Side-chain replacements in a minibinder against a diguanylate cyclase

The target is a diguanylate cyclase from Gammaproteobacteria: MIVVFFDFAINKQIINAKHYHQPLSIILIDIDYFKLFNDNLGHVKGDMCLKSVATTIQNSLLRSSDTVSRYGGEEFVVLLPNTDNQGARCVAHRIQQNVASLAITHPNSDISQTVTVSQGIATLKANQLPSQLIDVADSYLYKAKELGRNQYYGT

The starting binder is: DFFDVDEQYAAWQEFLVDVRPMIDEKEAAGPQNDPELGELYELAKSMYARLEALRPLMAAARAIKAKGGRMSAGDRKRLREVIARITAMGQRV

Predicted starting complex, target first:
Amino acid sequence: MIVVFFDFAINKQIINAKHYHQPLSIILIDIDYFKLFNDNLGHVKGDMCLKSVATTIQNSLLRSSDTVSRYGGEEFVVLLPNTDNQGARCVAHRIQQNVASLAITHPNSDISQTVTVSQGIATLKANQLPSQLIDVADSYLYKAKELGRNQYYGT
Amino acid sequence: DFFDVDEQYAAWQEFLVDVRPMIDEKEAAGPQNDPELGELYELAKSMYARLEALRPLMAAARAIKAKGGRMSAGDRKRLREVIARITAMGQRV
Repeated sequence: MIVVFFDFAINKQIINAKHYHQPLSIILIDIDYFKLFNDNLGHVKGDMCLKSVATTIQNSLLRSSDTVSRYGGEEFVVLLPNTDNQGARCVAHRIQQNVASLAITHPNSDISQTVTVSQGIATLKANQLPSQLIDVADSYLYKAKELGRNQYYGT
Repeated sequence: DFFDVDEQYAAWQEFLVDVRPMIDEKEAAGPQNDPELGELYELAKSMYARLEALRPLMAAARAIKAKGGRMSAGDRKRLREVIARITAMGQRV
């Protein structure tokens, strides 16, 4: 599990994608109402939840080139080399289904009895920098949350 | 908690190996005629410099972890501090 080196991983893939003219997508993932999860169940259970979600995201990635990293306290980022927007949507859908299948109880979620995630998908455009790609994914993550959480969004 | 020292050390080494040819190729090509390639070169150089700046911290983390059951309480505190510094440097864009 790559937690520390996402900055280097995304930089490497942007260089490769631009050099070889290959598509690149990322998915920014946030656990819905995770602050409330910790407040109600404590940090030990919160850490267990984070580990379970991280493992589930990792197991939803079918190619060895695909990676997941922790991005902030309750956020994960998935890096999808050689993957266009449609392919990234397929990965996001599989992640959503697999996280739902964990059936981790979330007593304070406003939208589900179990832990869910919201996801923002961004696909690299010409002349984008790493921070711009992340900013786009963050905007789409916000939109997924605004639309009701427990979903992915991004074009 | 998500920081496995051996995994992160291996990943750090792989990044160094992967980035070096990108720099060497651009330097060998000489003056850049394409602004986009120039930007990619500067990005590769910046990334390599930041990876090299991690070297003393990565070495320290590996050395402390190698003590295993011989780690003192002070060693465990030192390892956490080194990991925190690596994390802060590796998440900067």

All structures and effects here are computed, not measured, and come from comparing predicted interfaces.

The first design makes the binder replacements Lys26Phe and Leu40Phe, and predicted affinity is essentially unchanged. Lys26, in helix 1, only grazes the target's His19, whereas Phe26 lies against both His19 and Ile15. In helix 2, Phe40 meets the target's Ile15 and Lys18, just as leucine does. The added packing brings no net benefit, and the starting binder is kept.

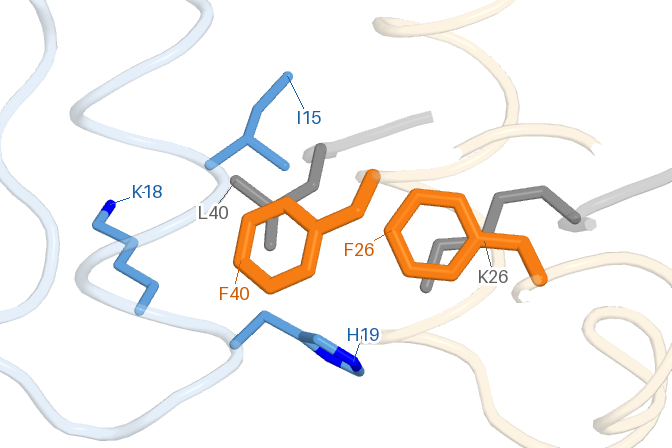
Lys26Phe and Leu40Phe beside the target's Ile15, Lys18 and His19, with old side chains gray, new ones orange and target residues blue. These views use one predicted model apiece and draw its polar contacts as dashes; the text goes by what most predictions agree on, which may be fewer bonds.

The next design combines Val19Tyr with Leu43Met, for a large predicted gain. Val19, in helix 1, has no lasting contact with the target. The longer tyrosine reaches the target's Phe8 and Lys12, packing against them and hydrogen bonding to their backbone. In helix 2, Met43 keeps leucine's contact with the target's Ile15 but gives up Asn11. The tyrosine is the likelier cause, although this pair cannot establish that. This becomes the best design so far.

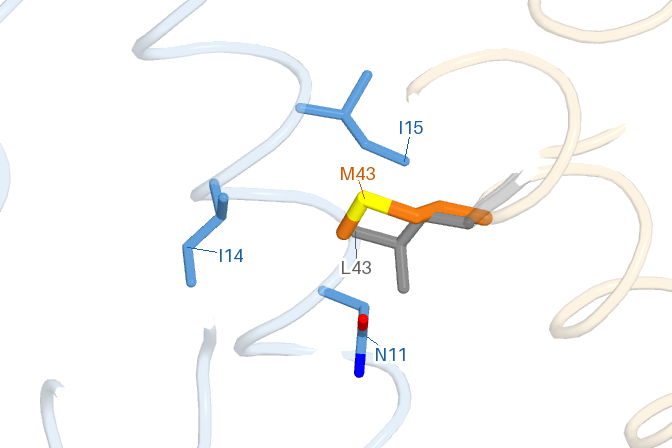
Leu43Met beside the target's Asn11, Ile14 and Ile15.

With Phe2Tyr and Gly90Phe, predicted affinity decreases sharply. Phe2, in the binder's opening loop, rests against the target's Ile2, Leu50, Lys51, Ala54 and Arg70, and tyrosine holds none of these contacts. Gly90, in helix 3, forms backbone hydrogen bonds with the target's Phe6 and Asp7, which Phe90 trades for packing on Val4 and Phe8. A hydroxyl may suit the first site poorly, and a ring may prevent close approach at the second. Both are discarded.

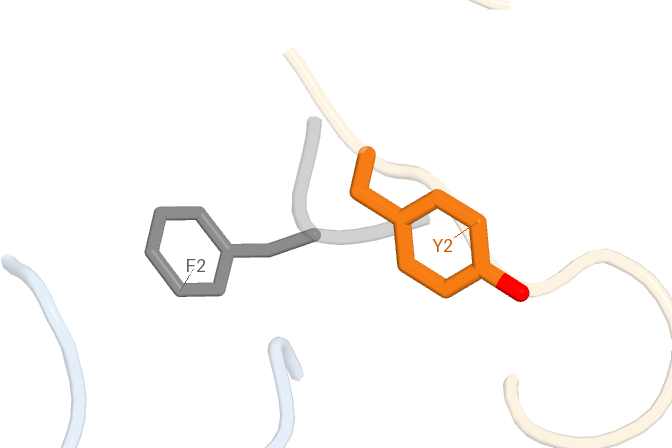
Phe2Tyr, with the old binder laid onto the new pose and no target residue near enough to draw.

Lys26Phe, now made alone, increases predicted affinity. The ring again covers the target's Ile15 and His19, and the binder's neighboring Glu25 gains a hydrogen bond to His19. A flat, nonpolar side chain probably fits this surface better than a flexible, charged one. The first design showed no such gain, so the benefit seems to depend on the other residues present. Phe26 is carried forward.

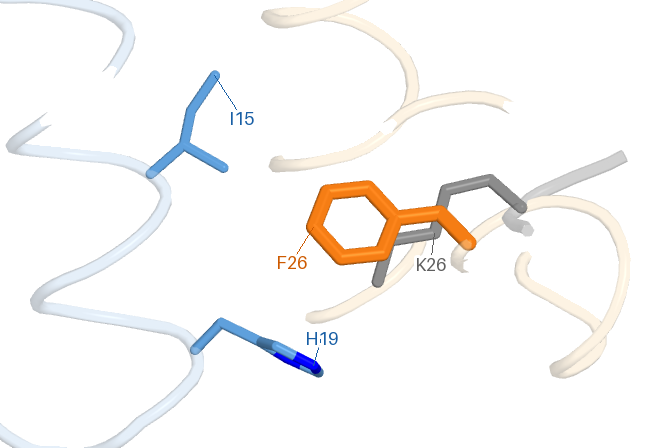
Lys26Phe with the target's Ile15 and His19.

Leu40Phe by itself leaves predicted affinity about where it is. Both side chains touch the target's Ile15, Lys18 and His19, so the larger ring finds no new partner. Leu40 stays.

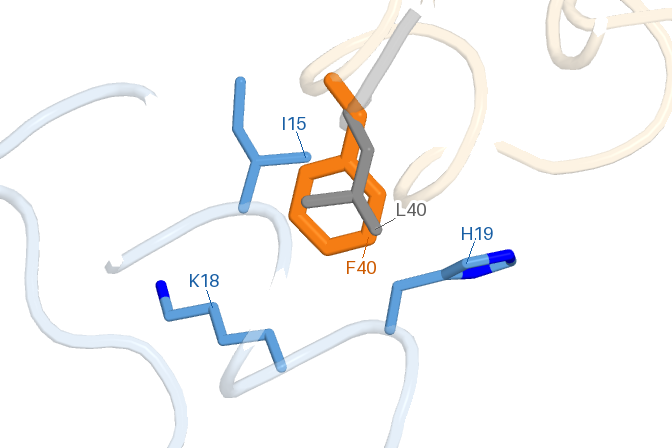
Leu40Phe with the target's Ile15, Lys18 and His19.

Pairing Met43Leu with Leu54Met is computed to be neutral. Leu43 regains the target's Asn11 while holding Ile15, and Met54, also in helix 2, sits on the target's Phe5 and Phe8 as leucine does. Neither is adopted. Since position 43 can revert here at no evident cost, Tyr19 probably accounts for the earlier large gain.

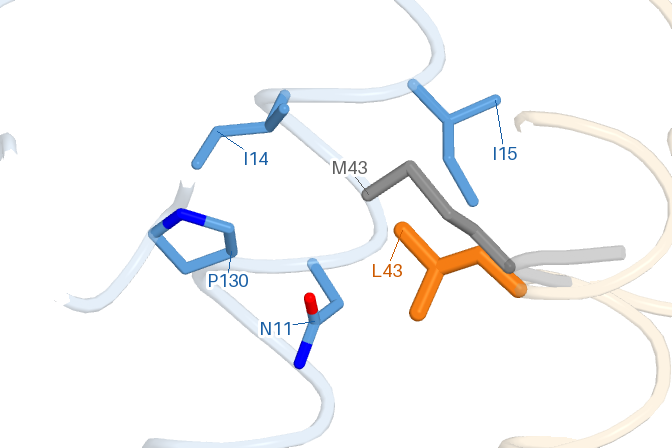
Met43Leu among the target's Asn11, Ile14, Ile15 and Pro130.

When Leu40Phe is combined with Leu54Met, predicted affinity is lower. Each position keeps its target partners, but the binder's Glu25 loses its hydrogen bond to the target's His19. Both replacements have appeared in neutral designs, and the contacts offer little else to explain the loss. The pair is dropped.

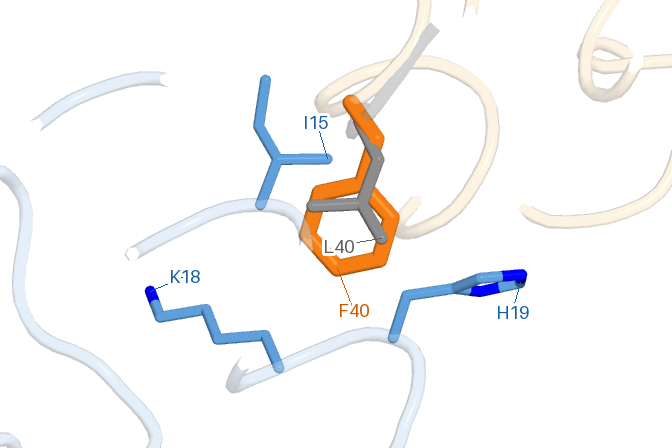
Leu40Phe near the target's Ile15, Lys18 and His19.

Leu40Met with Leu51Arg is computed to be strongly unfavorable. The binder cannot be placed reliably on the target, so there are no new contacts to interpret. In the best design so far, Leu40 touches the target's Ile15, Lys18 and His19, and Leu51, in helix 2, touches its Phe8. Burying a charge against that ring is a plausible cause, but the methionine may contribute. Both leucines remain.

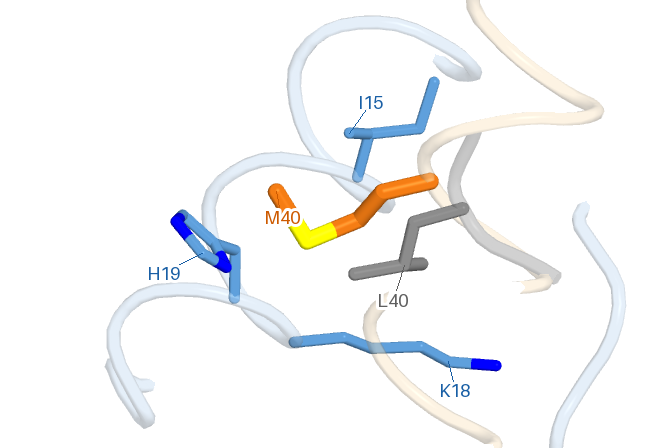
Leu40Met, with the variant laid onto the earlier design's pose, by the target's Ile15, Lys18 and His19.

Pro21Glu together with Leu40Phe gives a predicted gain. Phe40 retains the target's Ile15, Lys18 and His19, and neither proline nor glutamate at position 21 steadily touches the target, so contacts do not explain the result. Proline lacks the backbone amide hydrogen that a helix uses, and removing it may regularize helix 1. Because Leu40Phe alone was neutral, Glu21 probably matters, on its own or in combination. Both enter the best design so far.

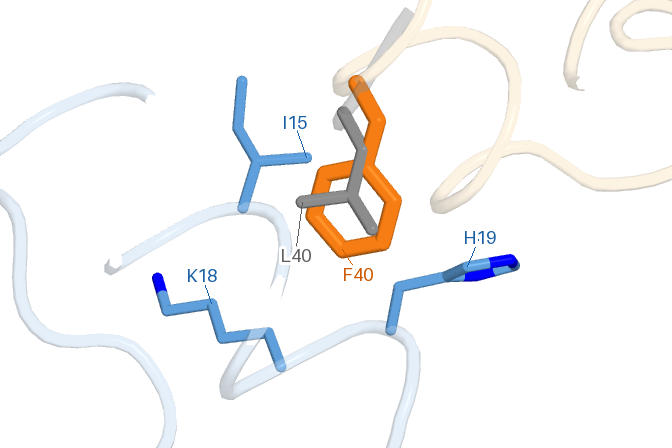
Leu40Phe against the target's Ile15, Lys18 and His19.

The single replacement Gln8Val brings a large predicted loss. Gln8, in helix 1, hydrogen bonds to the backbone of the target's Ile2 and Val4 and packs against Val4. Valine touches the target's Ile2 and Phe5, but its side chain cannot hydrogen bond. The binder's Phe2 also loses the target's Ile2, Lys51 and Ala54. This suggests that the glutamine pins the target's N-terminal loop and helps seat Phe2. Gln8 is retained.

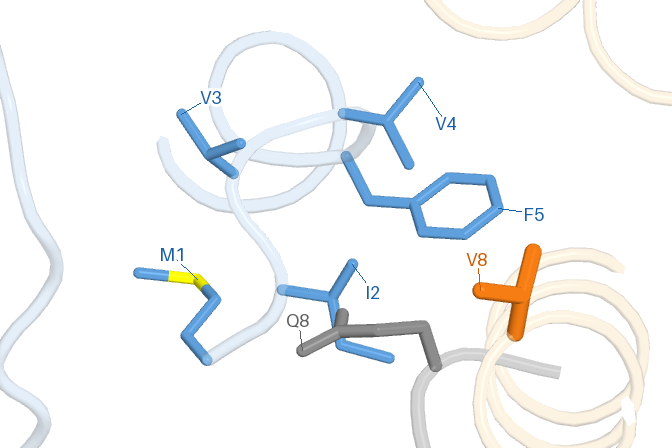
Gln8Val along the target's Met1, Ile2, Val3, Val4 and Phe5.

Predicted affinity decreases with Thr87Val and Gln91Asp, both in helix 3. Thr87 packs against the target's Val4, which valine only brushes. Gln91 hydrogen bonds to the backbone of the target's Arg70, while the shorter, charged aspartate finds no regular partner. The binder's Gly90 also loses its backbone bonds, so the end of this helix seems to loosen. Neither replacement is kept.

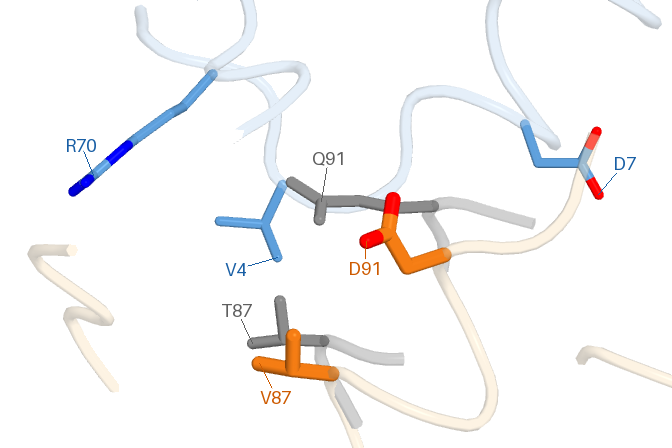
Thr87Val and Gln91Asp with the target's Val4, Asp7 and Arg70.

For Phe2Ile with Leu54Met, predicted affinity is much lower. Met54 still meets the target's Phe5 and Phe8, but isoleucine loses the whole patch that Phe2 occupies, and the binder's Gln8 lets go of the target's Ile2 backbone. As tyrosine also lost this patch, it seems to favor an unsubstituted ring. Met54 has appeared in another predicted loss, however, and may share responsibility. The design is set aside.

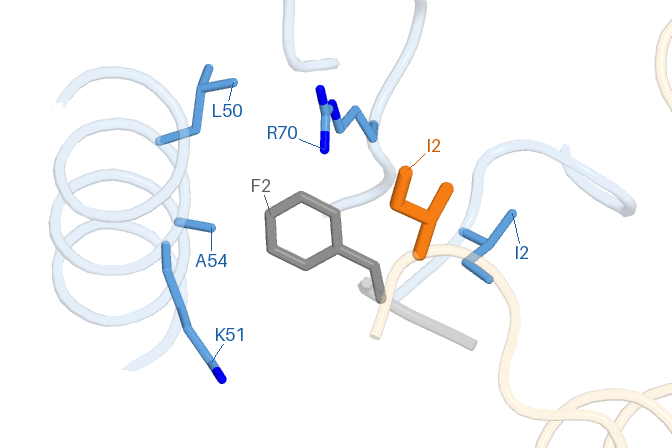
Phe2Ile with the target's Ile2, Leu50, Lys51, Ala54 and Arg70.

Met47Trp and Val93Leu together produce a large predicted loss. In helix 2, Trp47 keeps methionine's contacts with the target's Phe8 and Asn11, adds Asp7 and hydrogen bonds to Asn11. At the binder's C-terminus, Leu93 holds the target's Asp7 and Ile134 but loses Phe6, and the binder's Thr87 leaves the target's Val4. Despite the new contacts, either larger side chain may disturb a close fit. Both are rejected.

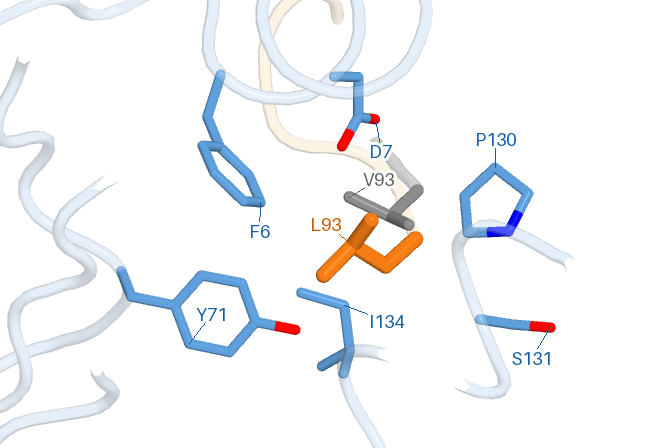
Val93Leu among the target's Phe6, Asp7, Tyr71, Pro130, Ser131 and Ile134.

Met47Leu makes no appreciable difference to predicted affinity. Leucine packs on the same target residues, Phe8 and Asn11, although the binder's Val93 slips off the target's Asp7. A medium-sized nonpolar side chain appears sufficient, and Met47 stays.

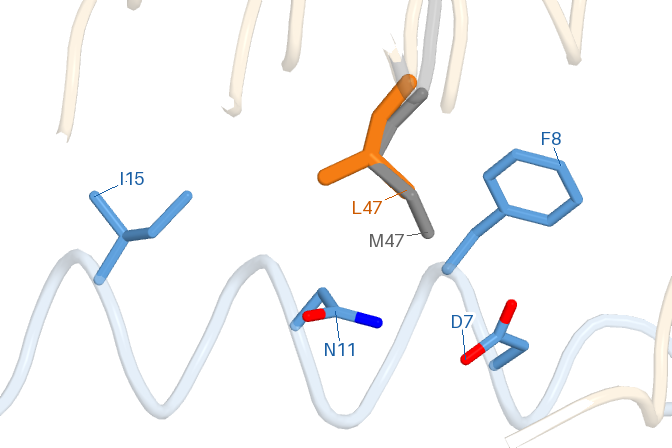
Met47Leu with the target's Asp7, Phe8, Asn11 and Ile15.

The replacements Phe26Asn and Phe40Asn are computed to be unfavorable. Asn26 loses the target's Ile15 and His19, and Asn40 keeps Ile15 but no longer reaches Lys18 or His19. The binder's Glu25 also loses a hydrogen bond to the target's Tyr20. Small polar side chains presumably cover this surface poorly, and both rings are retained.

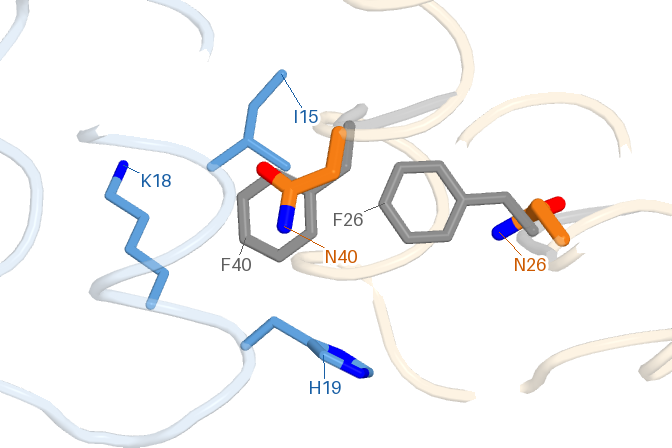
Phe26Asn and Phe40Asn near the target's Ile15, Lys18 and His19.

The best design overall carries Val19Tyr, Pro21Glu, Lys26Phe, Leu40Phe and Leu43Met, and its predicted affinity is much higher than that of the starting binder. Its sequence is: DFFDVDEQYAAWQEFLVDYREMIDEFEAAGPQNDPELGEFYEMAKSMYARLEALRPLMAAARAIKAKGGRMSAGDRKRLREVIARITAMGQRV

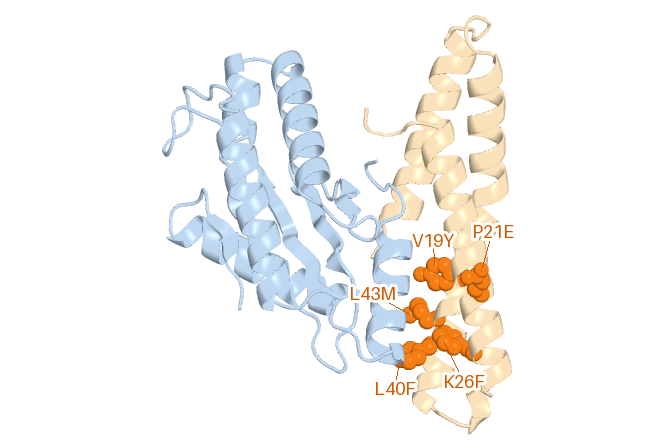
The final complex, with the target pale blue, the binder pale orange and side chains that differ from the start as orange spheres.

The predictions favor a binder that covers the target's N-terminal loop and following helix with nonpolar side chains while hydrogen bonding to its backbone. Along that helix, they favor tyrosine at binder position 19 against the target's Phe8 and Lys12, and phenylalanine at 26 against Ile15 and His19. Binder position 40 accepts leucine or phenylalanine, while 43 and 47 accept leucine or methionine. Glutamate at 21, paired with Phe40, appears to help indirectly.

Elsewhere, the predictions favor keeping the binder's Gln8 for its hydrogen bonds to the target's backbone and, on evidence from paired replacements, Phe2 in its patch, Leu51 against the target's Phe8, and the close fit of Thr87, Gly90, Gln91 and Val93. Valine at binder position 8 is disfavored. With less certainty about each individual replacement, so are charge at 51, added bulk at 47, 90 or 93, and small polar side chains at 26 and 40.